# Editing a minibinder against plasmid maintenance system killer

The target is plasmid maintenance system killer, the toxin of a bacterial toxin–antitoxin pair. The site is a mostly helical surface where methionine, alanines and other nonpolar side chains lie among charged and polar ones.

Target sequence: MIQSFRHKGLRKFFESGSAAGIQPHHSKRLRMLLAALDTALSIEDMNVPGFRLHPLKGSERGRWSVWINGNCRLTFTFKDGHAYVLDYEDYH

The starting minibinder, 63 residues long: MTHAERWRIYAESWITFIKLLKRISGEDAEEAFRLYEAIFQQDDDKDVLDARQRFLDFVARFD

Here is the predicted structure of the unmutated complex.
């Protein structure tokens, strides 16, 4: 289950459906990714074609990334069936 | 439907999808993904339920 968020707009979207704090054209993709992440039992469950699951490195070591669109990613820590510190990031 | 009911549909559909992917491949897996993904593209409750039914009907073909 999703336990915590770094990004406030993403938390609001997950909890209420309000797109006010995200890019609205990401809503459909984020519904799919968040539903998967909230339900996944292990990180391997997130290894779905098109999600582009990969581990982060350097200062983000121990976190994972899945692809939203363009340069935007959903990032998180995953441990024991739970996702933590979800962030919604634009990489240049 | 309520926000909670809609997210339960999303969660159940994802579980069904990843279980099906373990049993199918190729063109069937691609079609399964298109039908699964369509559930999340709808805004109207009726359209969500219609998309879900099309996905479940496809899944049933492999039972």
């Amino acid at each position: 289950m999703i336990q915590s968020f770094r990004h406030k707009g993403l938390r609001k979207f997950f909890e209420s459906g309000s797109a006010a704090g995200i890019q609205p054209h990401h809503s459909k993709r984020l519904r799919m990714l968040l539903a998967a992440l909230d339900t996944a039992l292990s990180i391997e469950d997130m290894n779905v074609p098109g999600f582009r699951l990969h581990p982060l490195k350097g200062s983000e070591r121990g976190r994972w990334s899945v692809w939203i669109n363009g340069n935007c990613r959903l990032t998180f820590t995953f441990k024991d069936g739970h996702a933590y510190v979800l962030d919604y990031e634009d990489y240049h | 439907m309520t926000h909670a009911e809609r997210w339960r549909i999303y969660a159940e559909s994802w579980i069904t999808f990843i279980k099906l992917l373990k049993r199918i491949s190729g063109e069937d897996a691609e079609e399964a993904f298109r039908l699964y993904e369509a559930i999340f593209q709808q805004d109207d409750d009726k359209d969500v339920l219609d998309a879900r039914q099309r996905f479940l009907d496809f899944v049933a073909r492999f039972d």

At the outset, the binder's first helix presents His3, Trp7, Tyr10, Trp14 and Ile15 to the target, while its second gathers around target Arg31 and Met32. Each step edits the working design, meaning the best one so far, and is compared with it. Every structure and outcome here is computed, and none is measured.

## Isoleucine in place of Leu21

Does this edit make the binder weaker? No, predicted binding is about the same, and the working design keeps leucine.

Binder Leu21, in the first helix, only grazes target Pro49, and isoleucine makes no lasting contact. There seems to be little to lose at this fringe of the interface.

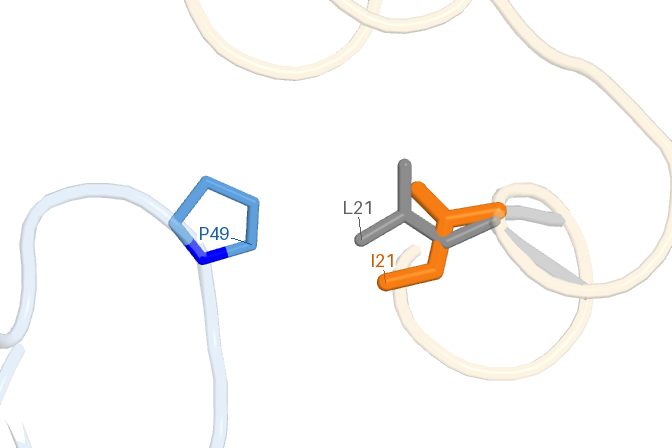
Isoleucine (orange) in place of binder Leu21 (gray), with target Pro49 in blue. Here and below, any dashes link polar atoms that lie close in one sampled model; a bond that most other predictions lack is treated as absent in the text.

## Glutamine in place of Phe40

Does the binder become less sticky with Gln40? Yes, it is predicted to, so phenylalanine stays.

From the second helix, binder Phe40 rests against target Arg31 and Met32. Glutamine keeps the Arg31 contact, including a hydrogen bond from the binder's backbone, but loses Met32. A polar amide is probably a poorer partner for methionine than an aromatic ring is. Binder Trp14 also shifts, leaving target Thr39, Ala40 and Asp45 for Val48 and Phe51.

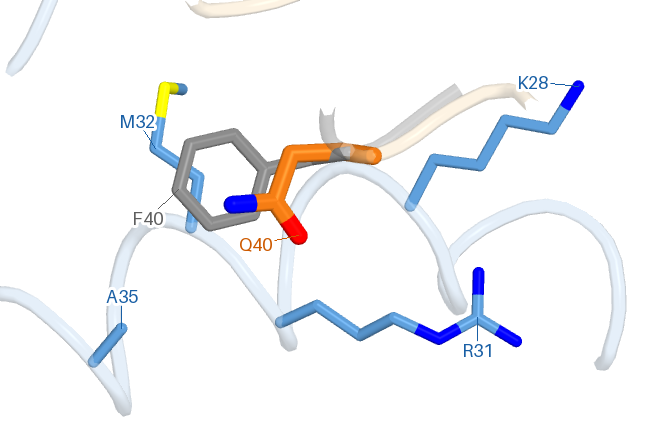
Glutamine in place of binder Phe40, with target Lys28, Arg31, Met32 and Ala35.

## Valine in place of Trp7

How does the Val7 variant rank against the working design? Below it in predicted binding, and the edit is dropped.

Binder Trp7 reaches from the first helix to target Phe14, Arg31, Leu34 and Ala35. Valine holds none of these contacts, and binder Phe33 also loses target Met32. Though nonpolar, valine appears too short to cross the gap.

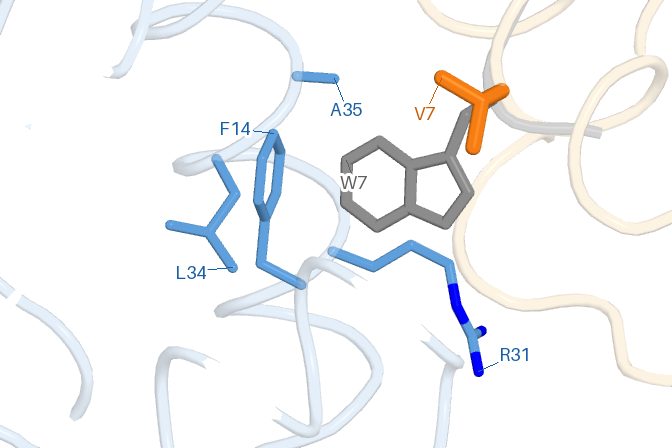
Valine in place of binder Trp7, with target Phe14, Arg31, Leu34 and Ala35.

## Threonine in place of Trp14, glutamine in place of Phe40

What should we expect from Thr14 and Gln40 together? Weaker binding, according to the prediction, so neither is kept.

Binder Trp14 covers target Ala36, Thr39, Ala40 and Asp45, whereas the smaller threonine meets Ala35 and Ala36. Binder Ile18 gains target Val48, but the glutamine again misses target Met32, and binder Asp43 loses its salt bridge to target Arg31. Since the glutamine is unfavorable alone, threonine's own effect is unclear.

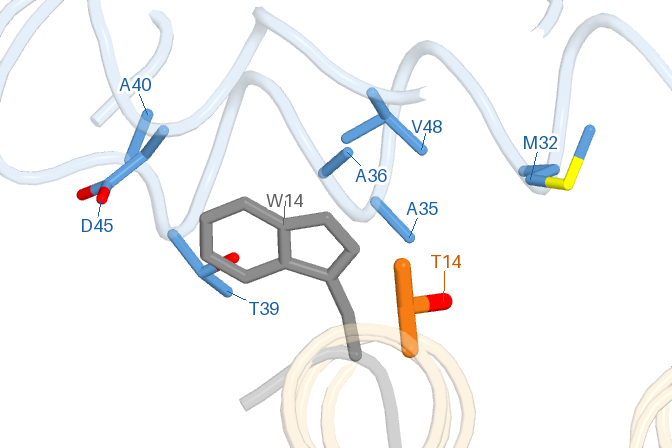
Threonine in place of binder Trp14, with target residues including Ala35, Ala36, Thr39 and Asp45.

## Serine in place of His3, isoleucine in place of Trp7, leucine in place of Trp14

Does this variant bind better or worse than the working design? Far worse, the prediction says, and it is discarded.

Binder His3 normally lies against target Glu15 and Ser16 and hydrogen-bonds to the backbone of target Phe14 and Glu15. The variant cannot be placed reliably on the target, so its contacts are unknown. Shrinking three first-helix side chains at once may remove too much surface.

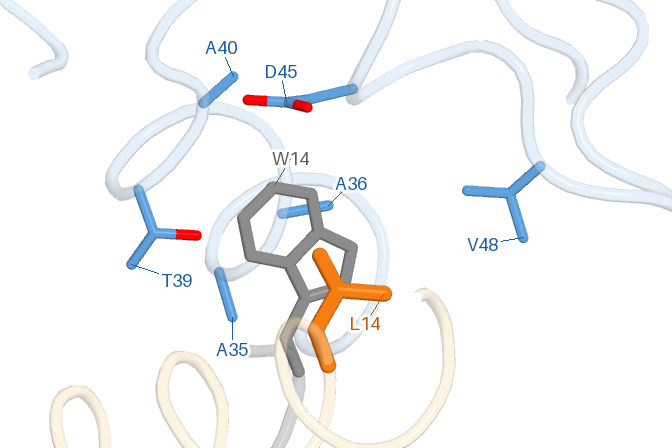
Leucine in place of binder Trp14, with target residues including Ala36, Thr39, Ala40 and Asp45.

## Asparagine in place of His3, aspartate in place of Glu37, tyrosine in place of Phe40

Are these edits a move backward? Yes, modelled binding worsens, and the starting design stands.

Binder Asn3 preserves histidine's hydrogen bonds but no longer leans on target Glu15, and the shortened Asp37 hardly reaches target Met32. Tyrosine keeps phenylalanine's contacts. Elsewhere, binder Trp7 gains a hydrogen bond to the backbone of target Phe14, while binder Phe33 loses target Met32. Thinner packing around that methionine may matter, but no single edit can be blamed.

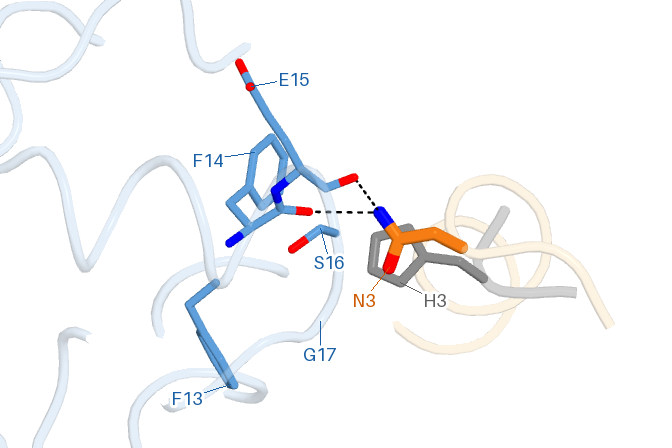
Asparagine in place of binder His3, with target Phe14, Glu15 and Ser16.

## Glycine in place of Trp14

Is the binder weaker with Gly14? It is predicted to be stronger, in fact, and glycine joins the working design.

Tryptophan's broad contact with target Ala36, Thr39, Ala40 and Asp45 dwindles to a faint touch on Thr39. Meanwhile, binder Phe33 gains target Val48, and binder Phe40 gains target Ala35. Removing the bulky ring may let the second helix settle more closely, outweighing glycine's usual cost to a helix.

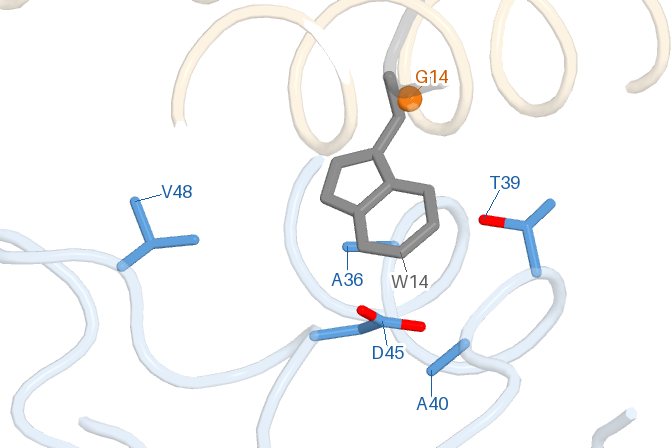
Glycine in place of binder Trp14, with target Ala36, Thr39, Ala40, Asp45 and Val48.

## Arginine in place of Gln41

Does Arg41 make the binder less sticky? No, it is modelled as about equally sticky, and glutamine stays.

Binder Gln41, late in the second helix, lies against target Lys28 and hydrogen-bonds to it through its own backbone. Arginine loses the packing but keeps the bond, which may explain why little changes.

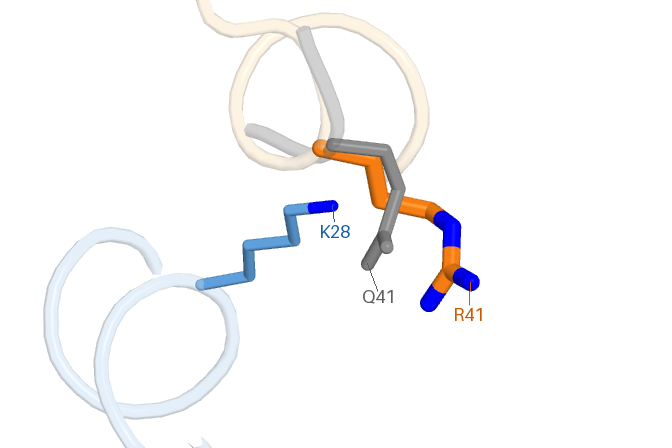
Arginine in place of binder Gln41, with target Lys28.

## Isoleucine in place of Thr16, glutamine in place of Ile18

Where does this pair rank against the working design? Above it in predicted binding, so both edits are carried forward.

Binder Ile18 offers only a nonpolar surface to the charged target Asp45. Glutamine keeps that contact and adds hydrogen bonds to target Thr39 and the backbone of target Ala36. Binder position 16, also in the first helix, has no stable contact before or after. The new bonds are a plausible explanation, although neither edit is tested alone.

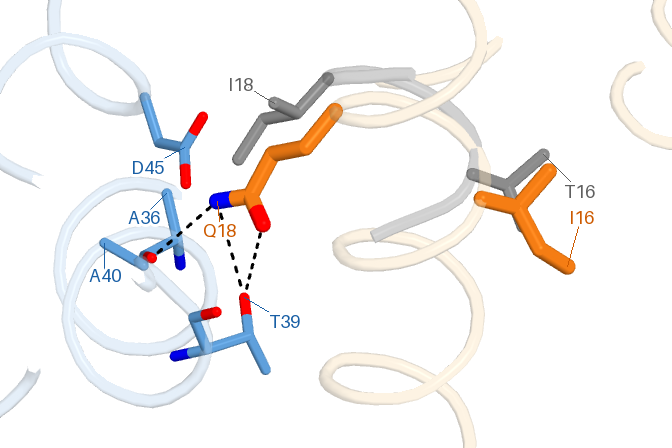
Glutamine in place of binder Ile18 and isoleucine in place of Thr16, with target Ala36, Thr39, Ala40 and Asp45.

## Isoleucine in place of Phe33, serine in place of Gln41

What can we expect with Ile33 and Ser41? Expect weaker binding, which leaves the working design unchanged.

Binder Phe33 nestles among target Met32, Val48 and Phe51, but isoleucine meets only Pro49. Serine still touches target Lys28, without the backbone hydrogen bond, and binder Asp43 loses its salt bridge to target Arg31. Both the vacated nonpolar patch and the lost polar links could contribute.

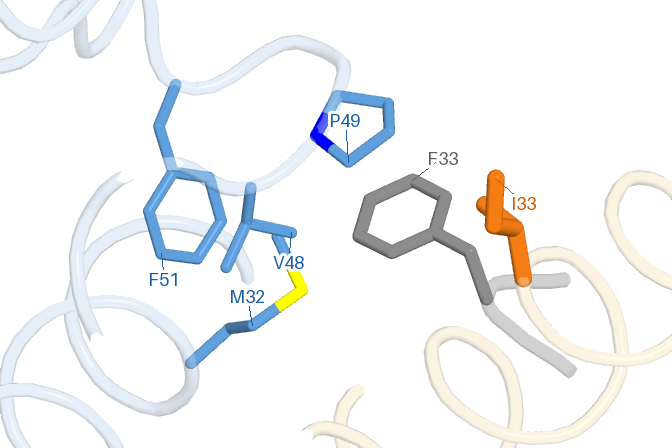
Isoleucine in place of binder Phe33, with target Met32, Val48, Pro49 and Phe51.

## Valine in place of Phe40, proline in place of Gln41, glutamate in place of Asp43

Is binding better or worse with these three? It is predicted to be far worse, and none is kept.

The original residues engage target Lys28, Arg31, Met32 and Ala35 from the second helix and the following loop. No dependable arrangement emerges for the variant. Proline may distort the helix and valine removes a ring, but there are no new contacts to check either idea against.

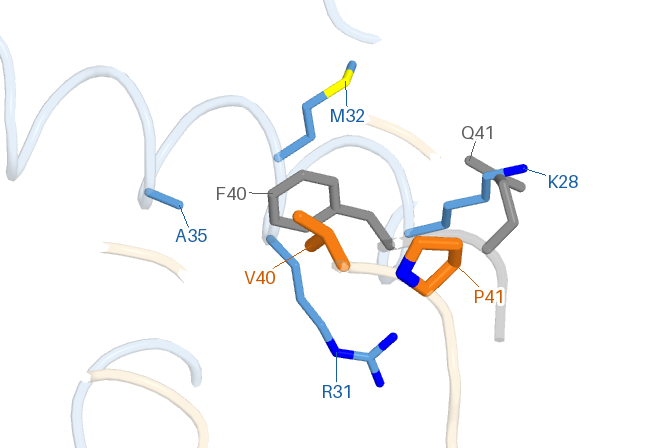
Valine in place of binder Phe40 and proline in place of Gln41, with target Lys28, Arg31, Met32 and Ala35.

## Tyrosine in place of Phe58

Is Tyr58 a setback? The prediction is more like standing still, so phenylalanine remains.

This position lies in the binder's third helix, where neither ring steadily touches the target. Binder Gln18 stops resting against target Asp45, apparently at little cost.

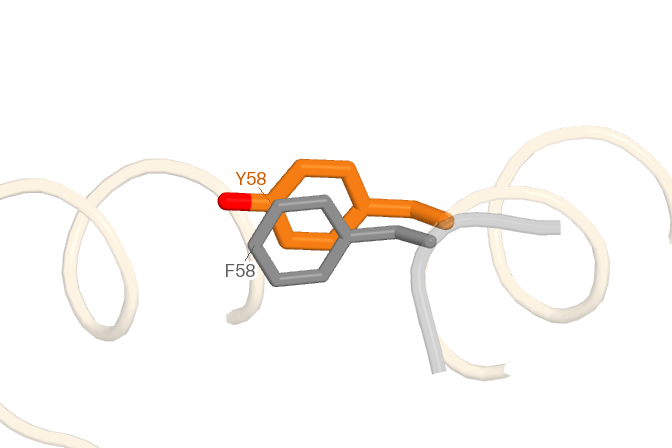
Tyrosine in place of binder Phe58, with no target residue close enough to show.

## Tryptophan in place of Gly14

Does restoring tryptophan weaken the binder? Yes, predicted binding is far weaker, and glycine stays.

Where glycine just brushes target Thr39, tryptophan contacts target Ala36, Thr39, Asp45, Val48 and Phe51. Those added contacts do not explain the decline. One possibility is crowding, since binder Gln18 now uses part of the same surface.

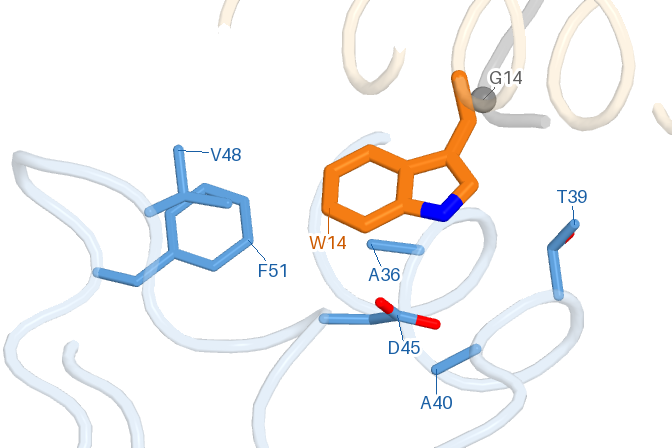
Tryptophan in place of binder Gly14, with target Ala36, Thr39, Asp45, Val48 and Phe51.

## Tryptophan in place of Phe33

Is the binder less sticky with Trp33? Yes, much less in the prediction, so the edit is dropped.

Both rings meet target Met32, Val48 and Phe51, but with tryptophan present, binder Phe17 loses target Val48. The larger ring may fit this patch awkwardly and disturb its neighbor, though the contacts change little for so large a fall.

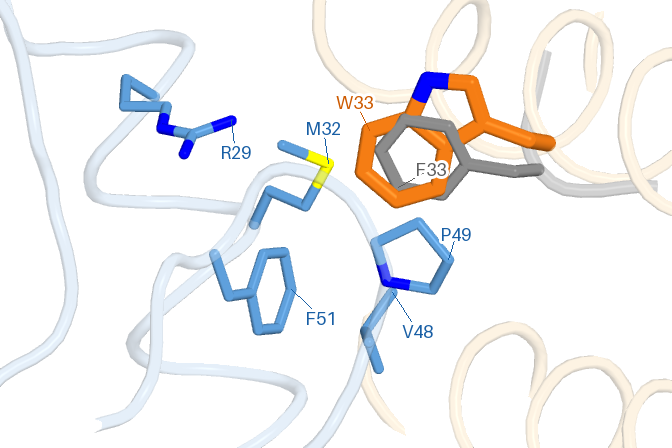
Tryptophan in place of binder Phe33, with target Arg29, Met32, Val48, Pro49 and Phe51.

## Tyrosine in place of Phe17, valine in place of Phe40

How does this variant rank? Its computed binding falls below the working design's, and both phenylalanines stay.

Binder Phe17 touches target Val48, while the more polar tyrosine finds no steady partner. Valine keeps target Met32 and the backbone hydrogen bond to target Arg31, but gives up the ring's packing against Arg31 and Ala35. Binder Gln41 also loses its bond to target Lys28. Either edit could be responsible.

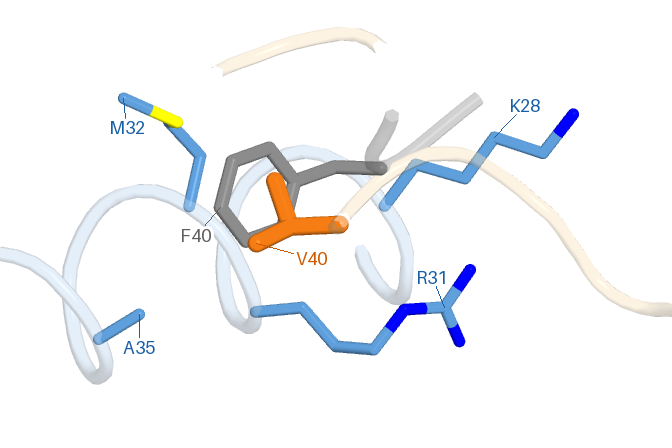
Valine in place of binder Phe40, with target Lys28, Arg31, Met32 and Ala35.

## Phenylalanine in place of His3, methionine in place of Trp7, serine in place of Ala11

What should we expect from these first-helix edits? Stronger binding is predicted, and all three enter the working design.

Binder Phe3 gives up histidine's hydrogen bonds but spreads beyond target Glu15 and Ser16 to Gly17 and Arg31. Methionine touches only target Arg31, and serine skims target Thr39. Binder Asp43 switches its salt bridge from target Arg31 to Lys28, and binder Phe40 loses its backbone bond to that arginine. The gain may come from repacking around the arginine, though this step cannot divide the credit.

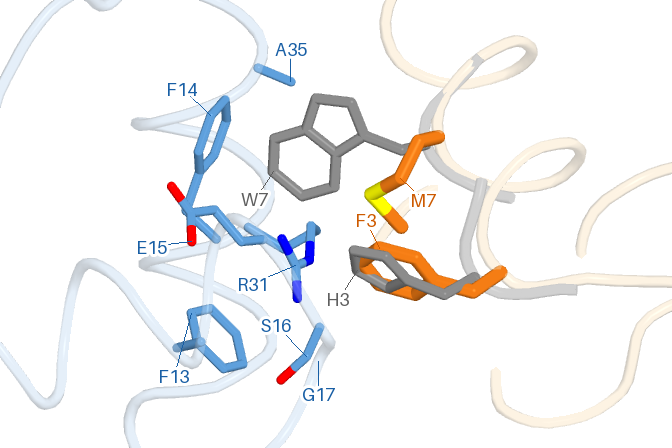
Phenylalanine in place of binder His3 and methionine in place of Trp7, with target Glu15, Ser16, Gly17 and Arg31.

## Tryptophan in place of Met7

Does the binder do better or worse with Trp7 back? Worse in predicted binding, so methionine stays.

Tryptophan recovers target Phe14, Leu34 and Ala35 alongside Arg31, but binder Phe3 loses its contact with that arginine. Flexible methionine may offer the reach that valine lacks while leaving room for the neighboring phenylalanine.

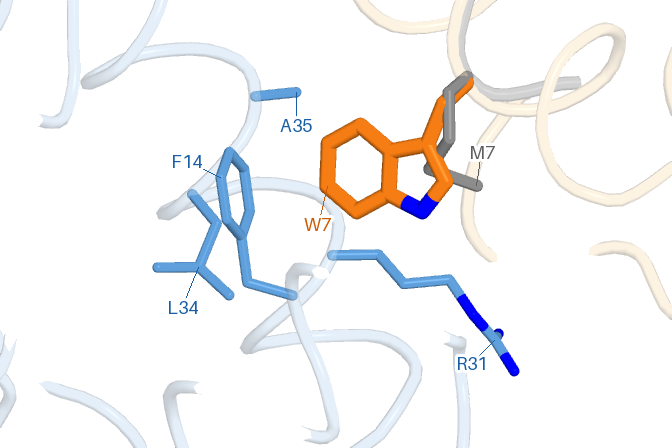
Tryptophan in place of binder Met7, with target Phe14, Arg31, Leu34 and Ala35.

## The final design and what the target wants

The best design overall carries Phe3, Met7, Ser11, Gly14, Ile16 and Gln18. It is predicted to bind far better than the start, with a confidently modelled interface.

Final sequence: MTFAERMRIYSESGIIFQKLLKRISGEDAEEAFRLYEAIFQQDDDKDVLDARQRFLDFVARFD

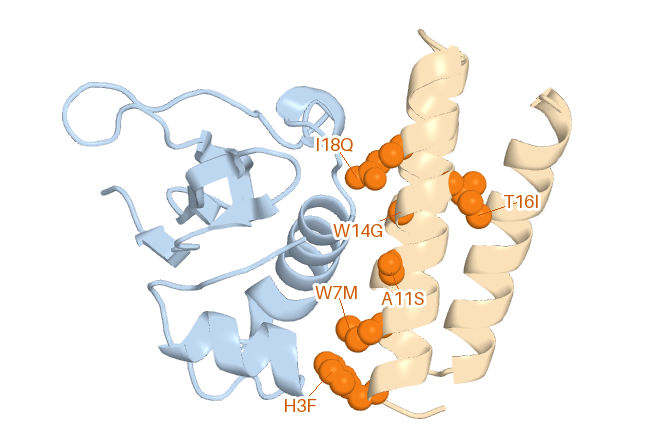
The final complex, with the target pale blue, the binder pale orange and side chains that differ from the start as orange spheres.

The predictions favor a nonpolar core built on phenylalanines: binder Phe33 against target Met32, Val48 and Phe51, binder Phe40 against target Arg31, Met32 and Ala35, and binder Phe17 against target Val48. Binder Tyr36 and Glu37 add cover for target Met32, while binder Phe3, Tyr10 and a long, flexible Met7 surround target Arg31.

At the edges, the favored design is polar. Binder Gln18 hydrogen-bonds to target Ala36 and Thr39, and binder Lys22 and Asp43 form salt bridges with target Asp45 and Lys28, respectively.

Within the binder, the predictions favor glycine over tryptophan at position 14. They argue against valine at 7, glutamine at 40, tryptophan at 33, and tryptophan at 7 once Phe3 and Ser11 are present. This surface seems to suit side chains that reach it while leaving their neighbors room to do the same.